Q: The target is a bacterial VOC domain-containing protein.

Target sequence: MIDHLHLVVQDLKASRRFYGAVLDVLGVPLGGEGEGFFWADELFVSDRHTVAQGELTGRHHLAFQAHDVAMVHAFHAAALAHGGRDNGAPGVRPYHPSYYAAFVLDPDGNNIEAVFHGPAQRSAEAVQITY

Starting antibody Fv, numbered sequentially along each chain: VH: QVQLVQSGAEVKKPGASVKVSCKASGYGPTTPPINWVRQATGQGLEWMGWISPVNGRAGYAQKFQGRVTMTRNTSISTAYMELSSLRSEDTAVYYCARKRPNTPNGSFDYWGQGTTVTVSS VL: QSVLTQPPSVSAAPGQKVTISCSGSSSNIGIFYVSWYQQLPGTAPKLLIYDNDERPSGIPDRFSGSKSGTSATLGITGLQTGDEADYYCGTWKNFFTPERVFGGGTKLTVL

Predicted starting complex, target first:
């Protein structure tokens, strides 16, 4: 349904530090980086000087896939060590019986989550284009 | 200190397979993807693919799709690259590499020592 | 043929300056950061320059990088005999295709 998402951030260097650490822990490889932007899987992140609207995305909520409970804890620790602020320690959530998640605020104050759904099937890891 | 130590040299015949290992040590809590790069004698660097040691996701260069498989064993901190249906053109030094963990740059500043694979009849 | 084009060789005397070019396209060098690697004989590559023009800790400032349009350039000043090596540029291939590409390499000879 969603092909990709673009965040416009205030301090790209701070966001590269934060997301670089978080994506490493989640096993998501960096897809590319250039002047004023970087991307990984469906996520694109840029400063406001690189996009036509020139405005910050504003406070947003994103959730990344975690493959187990340990990955949720590693996400939370890496985020806090790399410019994030705590917004919900790793733990069970009431959304369904196996929902295990952690929440952090990124450098722009976006609410970033890693979630493990328990013994569930995923239809895909990420959008990938092959030529 | 992060170190990437690769398996020893291999001699193979055409049509065989080779599996090169890359053992990482000195890891912190973050384990970035391991990339594989090869270099034929007197030739340039050629990127082959990556594997994410934390979840086993792998991605391959289109040229190697169907002939390469990258795997890992997390209990011994080791990544593997297996190349099948070997040809003489696959004679090369094979490197594993990765970005420095917990840093914002995506460039490769940690490299294994290389593994020489010779394909001859 | 490599996606990124470098001269096969360059040479200069000790103490002089040399530049090594890396030509690509609007879909790679034109939008993505460029890195440069030094490979001394018999060794693994070593990162010299990342993000077009940044040096890792321990790389002397006589190594410099720049990018203009679809081309990148490595500059080496105060050339030393220990700089004899192969030099490679590297970047990202494309959006949504998370591949890495390298130039064909340039052999630097210090005469």

A: All structures and outcomes here are computed predictions, untested by experiment.

Q: In the first round, what happens to binding if we go with H:N102G, in the heavy chain?

A: Predicted binding gets weaker. H:Asn102 in CDR-H3 rests against target His82. Glycine has no side chain to offer there, which may be why the variant cannot be placed reliably on the target. The starting design remains the reference, meaning the best so far.

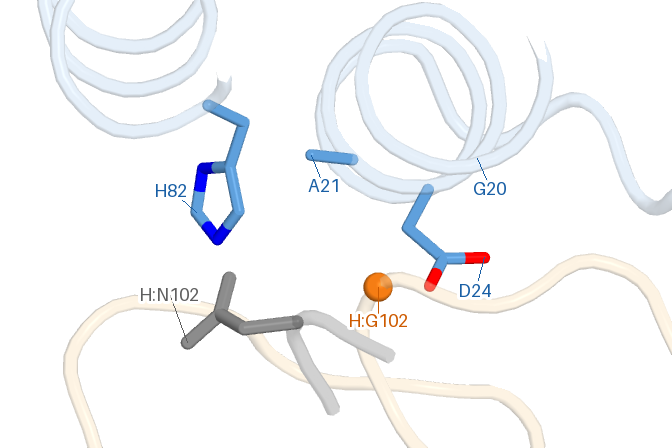
H:N102G is shown near target Gly20, Ala21, Asp24 and His82, with the old side chain gray, the new residue orange and the target blue. Here and below, any dashes link polar atoms that lie close in one sampled model; some don't hold up in repeat predictions, and the text doesn't count them.

Q: Claim: the H:P33I variant and the reference bind about equally. True or false?

A: False; the variant is predicted to bind better. H:Pro33 in CDR-H1 touches target Pro29, whereas isoleucine also reaches Gly27 and Val28 in the same loop. That broader nonpolar contact seems to outweigh the loss of H:Asn55's packing against Gly27. The replacement is kept.

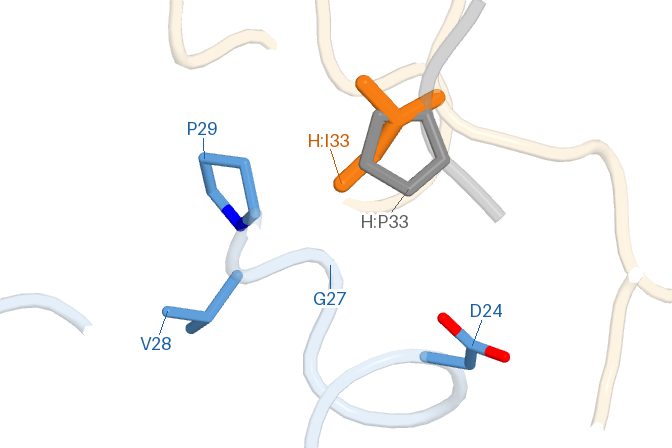
H:P33I is shown with target Asp24, Gly27, Val28 and Pro29.

Q: Does H:N102F + L:I31R, which also alters the light chain, make the association less stable?

A: No, the modelled association becomes more stable. H:Phe102 keeps the reference's backbone hydrogen bond to target Asp24 and its His82 contact, while adding packing against Ala21, Asp24, Val25 and Ala78. An aromatic ring plausibly suits this largely nonpolar patch. In CDR-L1, L:Ile31 only grazes the target, whereas arginine lies against Phe37. Their contributions cannot be separated, and both enter the reference.

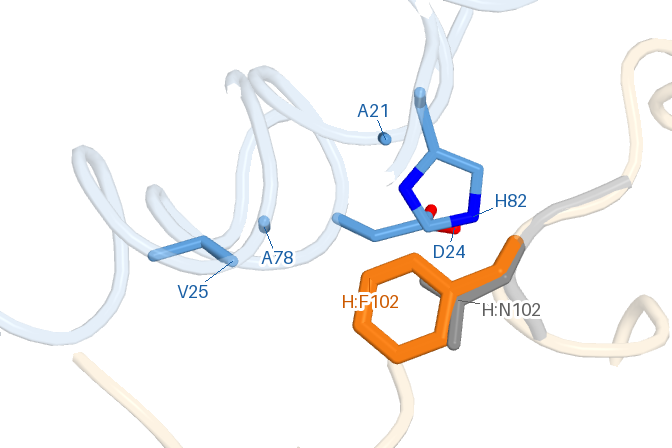
H:N102F is shown with target Ala21, Asp24, Val25, Ala78 and His82.

Q: Compare the H:P104I variant with the reference: which binds more tightly?

A: The reference does, in the predictions, so it stays. This CDR-H3 position keeps its backbone hydrogen bond to target Arg16, but its packing shifts from Arg16 to Arg17. Packing also disappears between H:Phe102 and target Asp24, H:Gln62 and Tyr131, and L:Thr97 and Ile129. In this setting, proline's rigidity may help hold the binder in position.

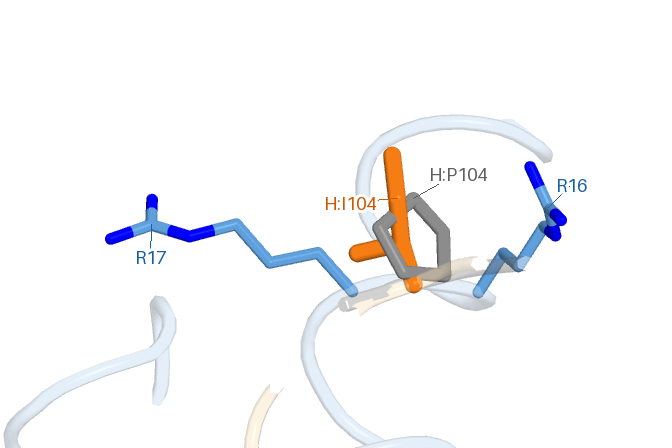
H:P104I is shown with target Arg16 and Arg17.

Q: Is the L:Y33S + L:D51E variant a stronger binder?

A: No, it is predicted to be far weaker, and is dropped. L:Tyr33 in CDR-L1 lies along target Glu33, Gly34 and Glu35, with a backbone-to-backbone hydrogen bond to Glu33. L:Asp51 in CDR-L2 forms a salt bridge with target Arg16, close to the like-charged Glu33. The variant has no dependable binding mode. Losing the ring or lengthening the acid could each contribute.

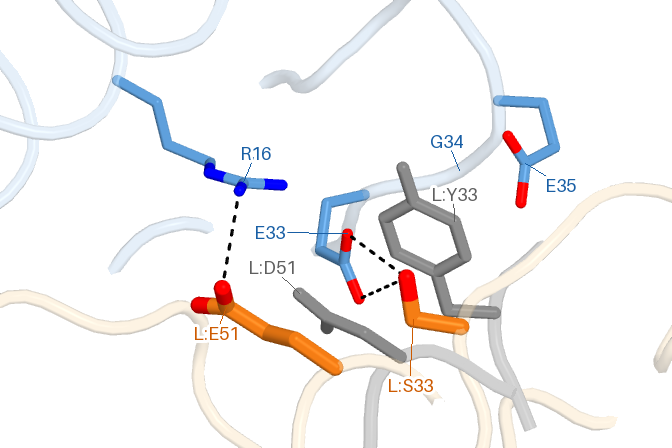
L:Y33S + L:D51E is shown with target Arg16, Glu33, Gly34 and Glu35.

Q: What does H:G106T + L:Y33F do to binding?

A: Nothing notable; computed binding holds steady. L:Phe33 reproduces tyrosine's contacts, suggesting that the hydroxyl is dispensable. In CDR-H3, H:Thr106 trades glycine's backbone hydrogen bond to target Glu33 for contact with Leu30. Target Arg16 loses both its packing with H:Pro104 and its salt bridge with L:Asp51. Gains and losses may cancel, and neither replacement is kept.

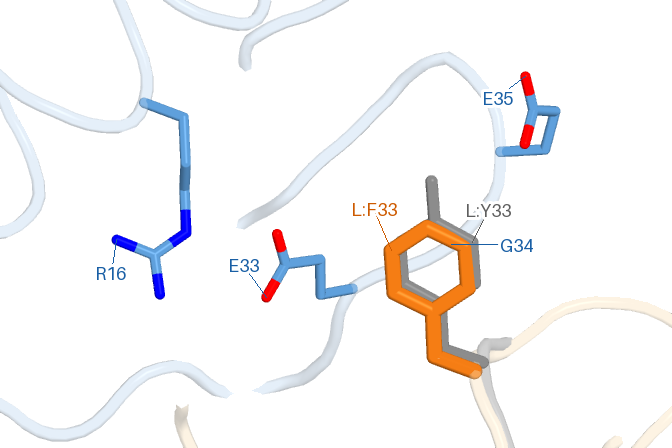
L:Y33F is shown with target Arg16, Glu33, Gly34 and Glu35.

Q: What happens to binding if we go with L:Y33N?

A: Predicted binding gets much weaker, so tyrosine stays. No trustworthy placement emerges for the variant. Asparagine could in principle make the same backbone hydrogen bond, so the likelier loss is the ring's broad contact with target Glu33 through Glu35. That fits the earlier variants carrying phenylalanine and serine.

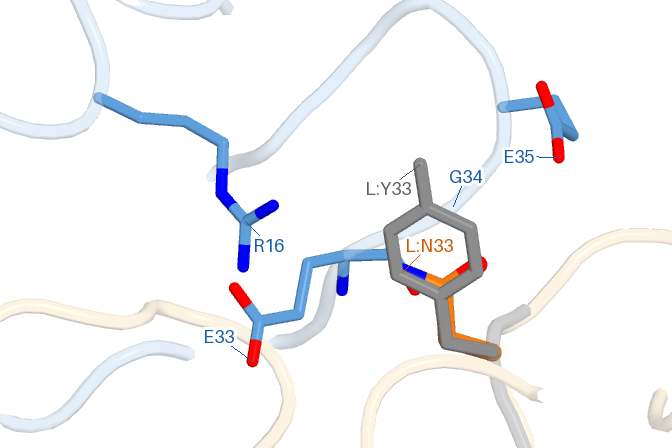
L:Y33N is overlaid on the reference's pose beside target Arg16, Glu33, Gly34 and Glu35.

Q: Claim: H:I33P + H:F102G + H:N105D binds about as well as the reference. True or false?

A: False; it is expected to bind far worse, and is discarded. It removes the isoleucine on the target's Gly27 to Pro29 loop and the ring on the Ala21 patch. It also puts a negative charge in place of H:Asn105, which skims target Arg16 and Glu33. The binding geometry is too uncertain to apportion blame.

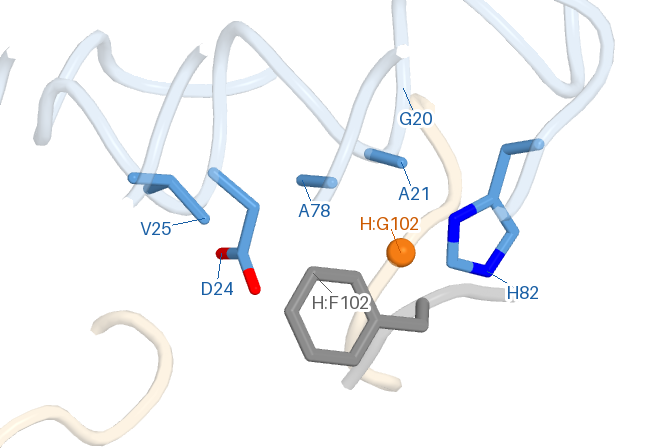
H:F102G is shown with target Ala21, Asp24, Val25, Ala78 and His82.

Q: Does H:S107Y + L:W92L make the association less stable?

A: Yes, much less stable in the model, so the reference stands. L:Trp92 in CDR-L3 covers the target strand from Gly31 to Glu33 and hydrogen-bonds to Gly31's backbone. Leucine cannot make that bond and touches Trp39 instead. Other contacts rearrange, and H:Ser52 loses its hydrogen bond to target Gly27. Either residue at H:107 only brushes Glu33, making the lost tryptophan the likelier cause, though this round does not isolate it.

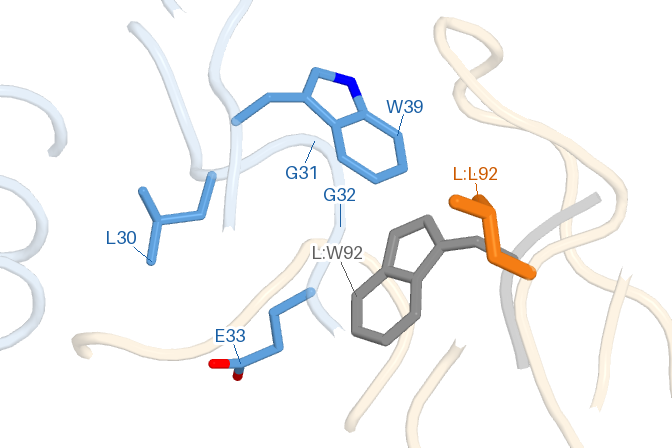
L:W92L is shown with target Leu30, Gly31, Gly32, Glu33 and Trp39.

Q: Compare the H:R57N variant with the reference: which binds more tightly?

A: The reference does, by a wide predicted margin, and is retained. H:Arg57 in CDR-H2 forms a salt bridge with target Asp41 and leans on Glu125. Asparagine is short and neutral, and the variant finds no convincing fit. This acidic site probably needs arginine's charge, its reach, or both.

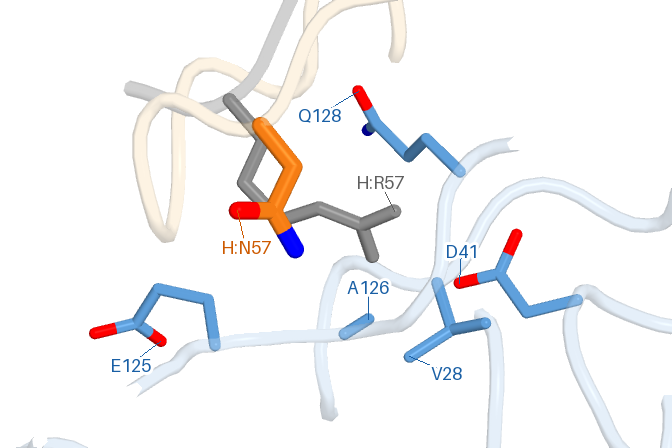
H:R57N is shown with target Val28, Asp41, Glu125, Ala126 and Gln128.

Q: Is the H:F102G + L:R31I variant a stronger binder?

A: No, it is modelled as a weaker one and is set aside. H:Gly102 keeps the backbone hydrogen bond to target Asp24 but loses all the ring's packing, while L:Ile31 makes only glancing contact around target Phe37. L:Thr97 also leaves target Ile129. Side-chain packing at one or both replaced positions appears to matter.

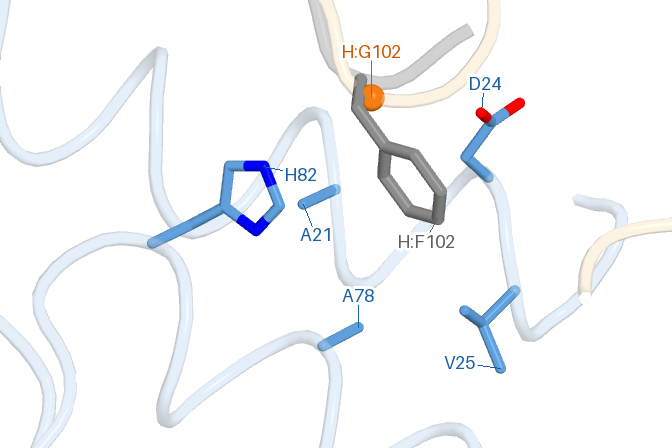
H:F102G is shown beside target Ala21, Asp24, Val25, Ala78 and His82.

Q: What does H:I33L + H:N105S + L:F32E do to binding?

A: It sharply weakens predicted binding, and nothing carries forward. L:Phe32 in CDR-L1 sits against target Gly32 and Phe37, so glutamate would bring a negative charge to a nonpolar contact near Glu33. That is a plausible cause, but leucine also changes the shape facing target Pro29, serine alters a marginal contact, and there is no reliable structure to distinguish them.

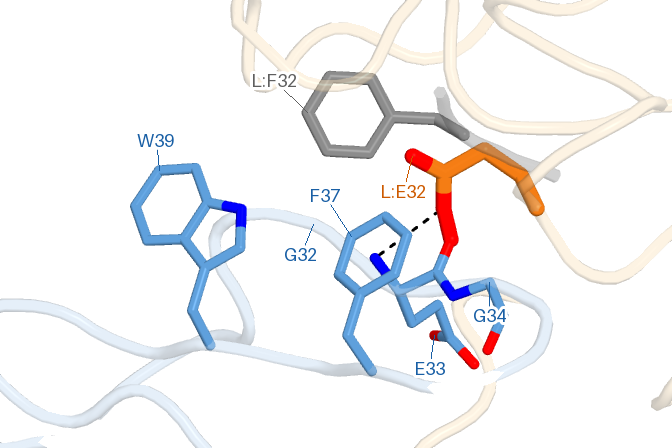
L:F32E is shown with target Gly32, Glu33, Gly34, Phe37 and Trp39.

Q: What happens to binding if we go with L:F95M?

A: Nothing really; the prediction is roughly unchanged. Like L:Phe95, methionine in this CDR-L3 position nestles against target Phe37, Trp39 and Phe44, although L:Phe96 loses touch with target His4. The aromatic cluster seems to accept hydrophobic bulk without a ring. The reference keeps phenylalanine.

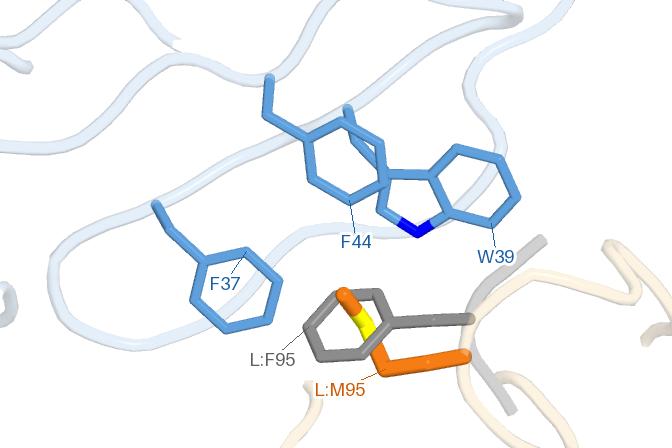
L:F95M is shown with target Phe37, Trp39 and Phe44.

Q: Claim: H:I33V + H:R57F + H:P101N and the reference bind about equally. True or false?

A: False; the variant is predicted to bind far worse and is not kept. Its position on the target is unresolved. Phenylalanine cannot replace H:Arg57's salt bridge to target Asp41, echoing H:R57N. However, valine also shortens the side chain facing target Pro29, and replacing H:Pro101, which hardly meets target Asp24, could loosen CDR-H3.

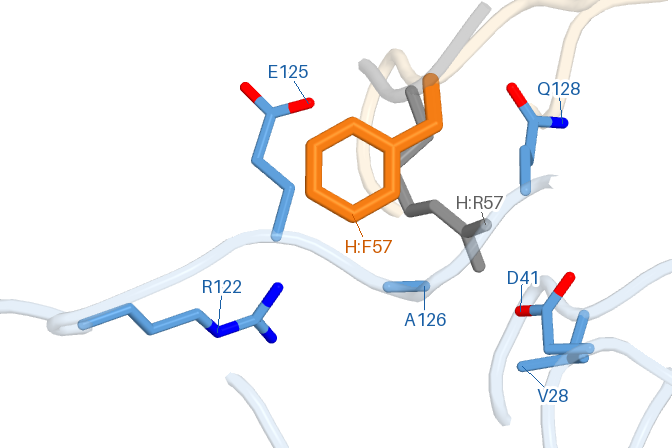
H:R57F is shown with target Val28, Asp41, Arg122 and Glu125.

Q: Does H:P104I + H:D109A + L:F96K make the association less stable?

A: No, the computed association becomes more stable, and all three replacements are kept. H:Ile104 gives up the backbone hydrogen bond to target Arg16 but now packs between helix and strands, against Arg16, Gly20, Leu30, Glu33 and Phe38. L:Lys96 meets target Tyr131, whereas phenylalanine touches His4 and Phe44. Neither residue at H:109 contacts the target consistently. L:Trp92 gains a hydrogen bond to target Glu33, while some heavy-chain packing on Val25, Gly27 and Tyr131 is lost.

Since H:P104I alone fares worse, the gain belongs to the combination. Its partners may let isoleucine settle differently, but the contacts do not reveal how.

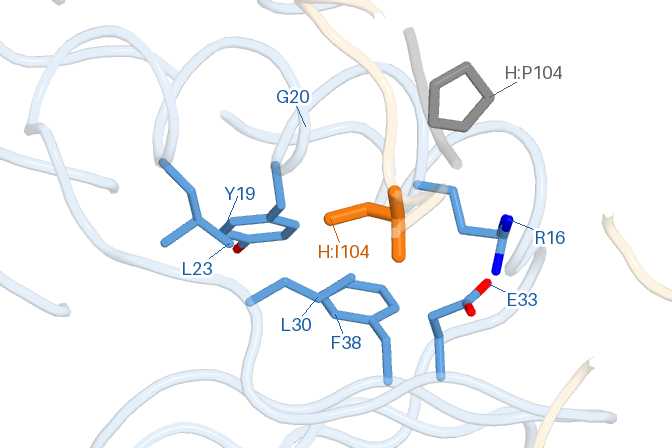
H:P104I is shown with target Arg16, Gly20, Leu30, Glu33 and Phe38.

Q: Which design is best overall?

A: This latest reference, which is predicted to bind far better than the start. It carries H:P33I + H:N102F + H:P104I + H:D109A + L:I31R + L:F96K.

Final sequence: VH: QVQLVQSGAEVKKPGASVKVSCKASGYGPTTPIINWVRQATGQGLEWMGWISPVNGRAGYAQKFQGRVTMTRNTSISTAYMELSSLRSEDTAVYYCARKRPFTINGSFAYWGQGTTVTVSS VL: QSVLTQPPSVSAAPGQKVTISCSGSSSNIGRFYVSWYQQLPGTAPKLLIYDNDERPSGIPDRFSGSKSGTSATLGITGLQTGDEADYYCGTWKNFKTPERVFGGGTKLTVL

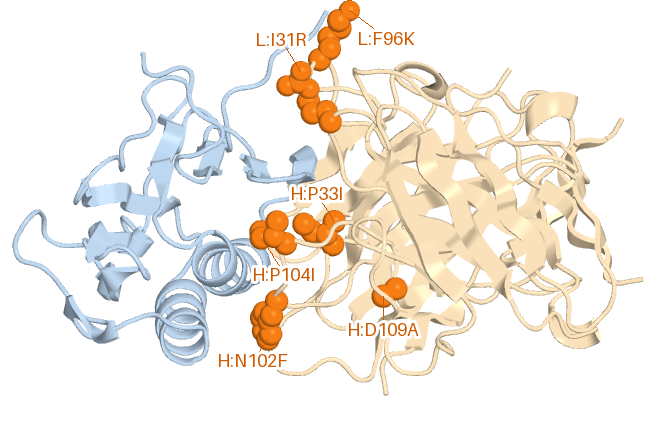
The final complex is shown with the target pale blue, the binder pale orange and the side chains that differ from the start as orange spheres.

Q: What does this target want from a binder?

A: The predictions favor broad nonpolar packing from the heavy chain: H:Ile33 on target Pro29 and H:Phe102 by Ala21 and His82. H:Ile104 is favored only with its accompanying replacements. Positive side chains meet the target's acids, with H:Arg57 at Asp41 and the unvaried H:Lys99 at Asp24.

In the light chain, they favor aromatic rings along the target's glycine-rich strand: L:Phe32, L:Trp92, and tyrosine or phenylalanine at L:33. Phenylalanine or methionine suits L:95.

They argue against a small polar residue at L:33, glycine at H:102 and a neutral residue at H:57. Glutamate at L:32 and leucine at L:92 also look best avoided, though that evidence comes only from combined replacements.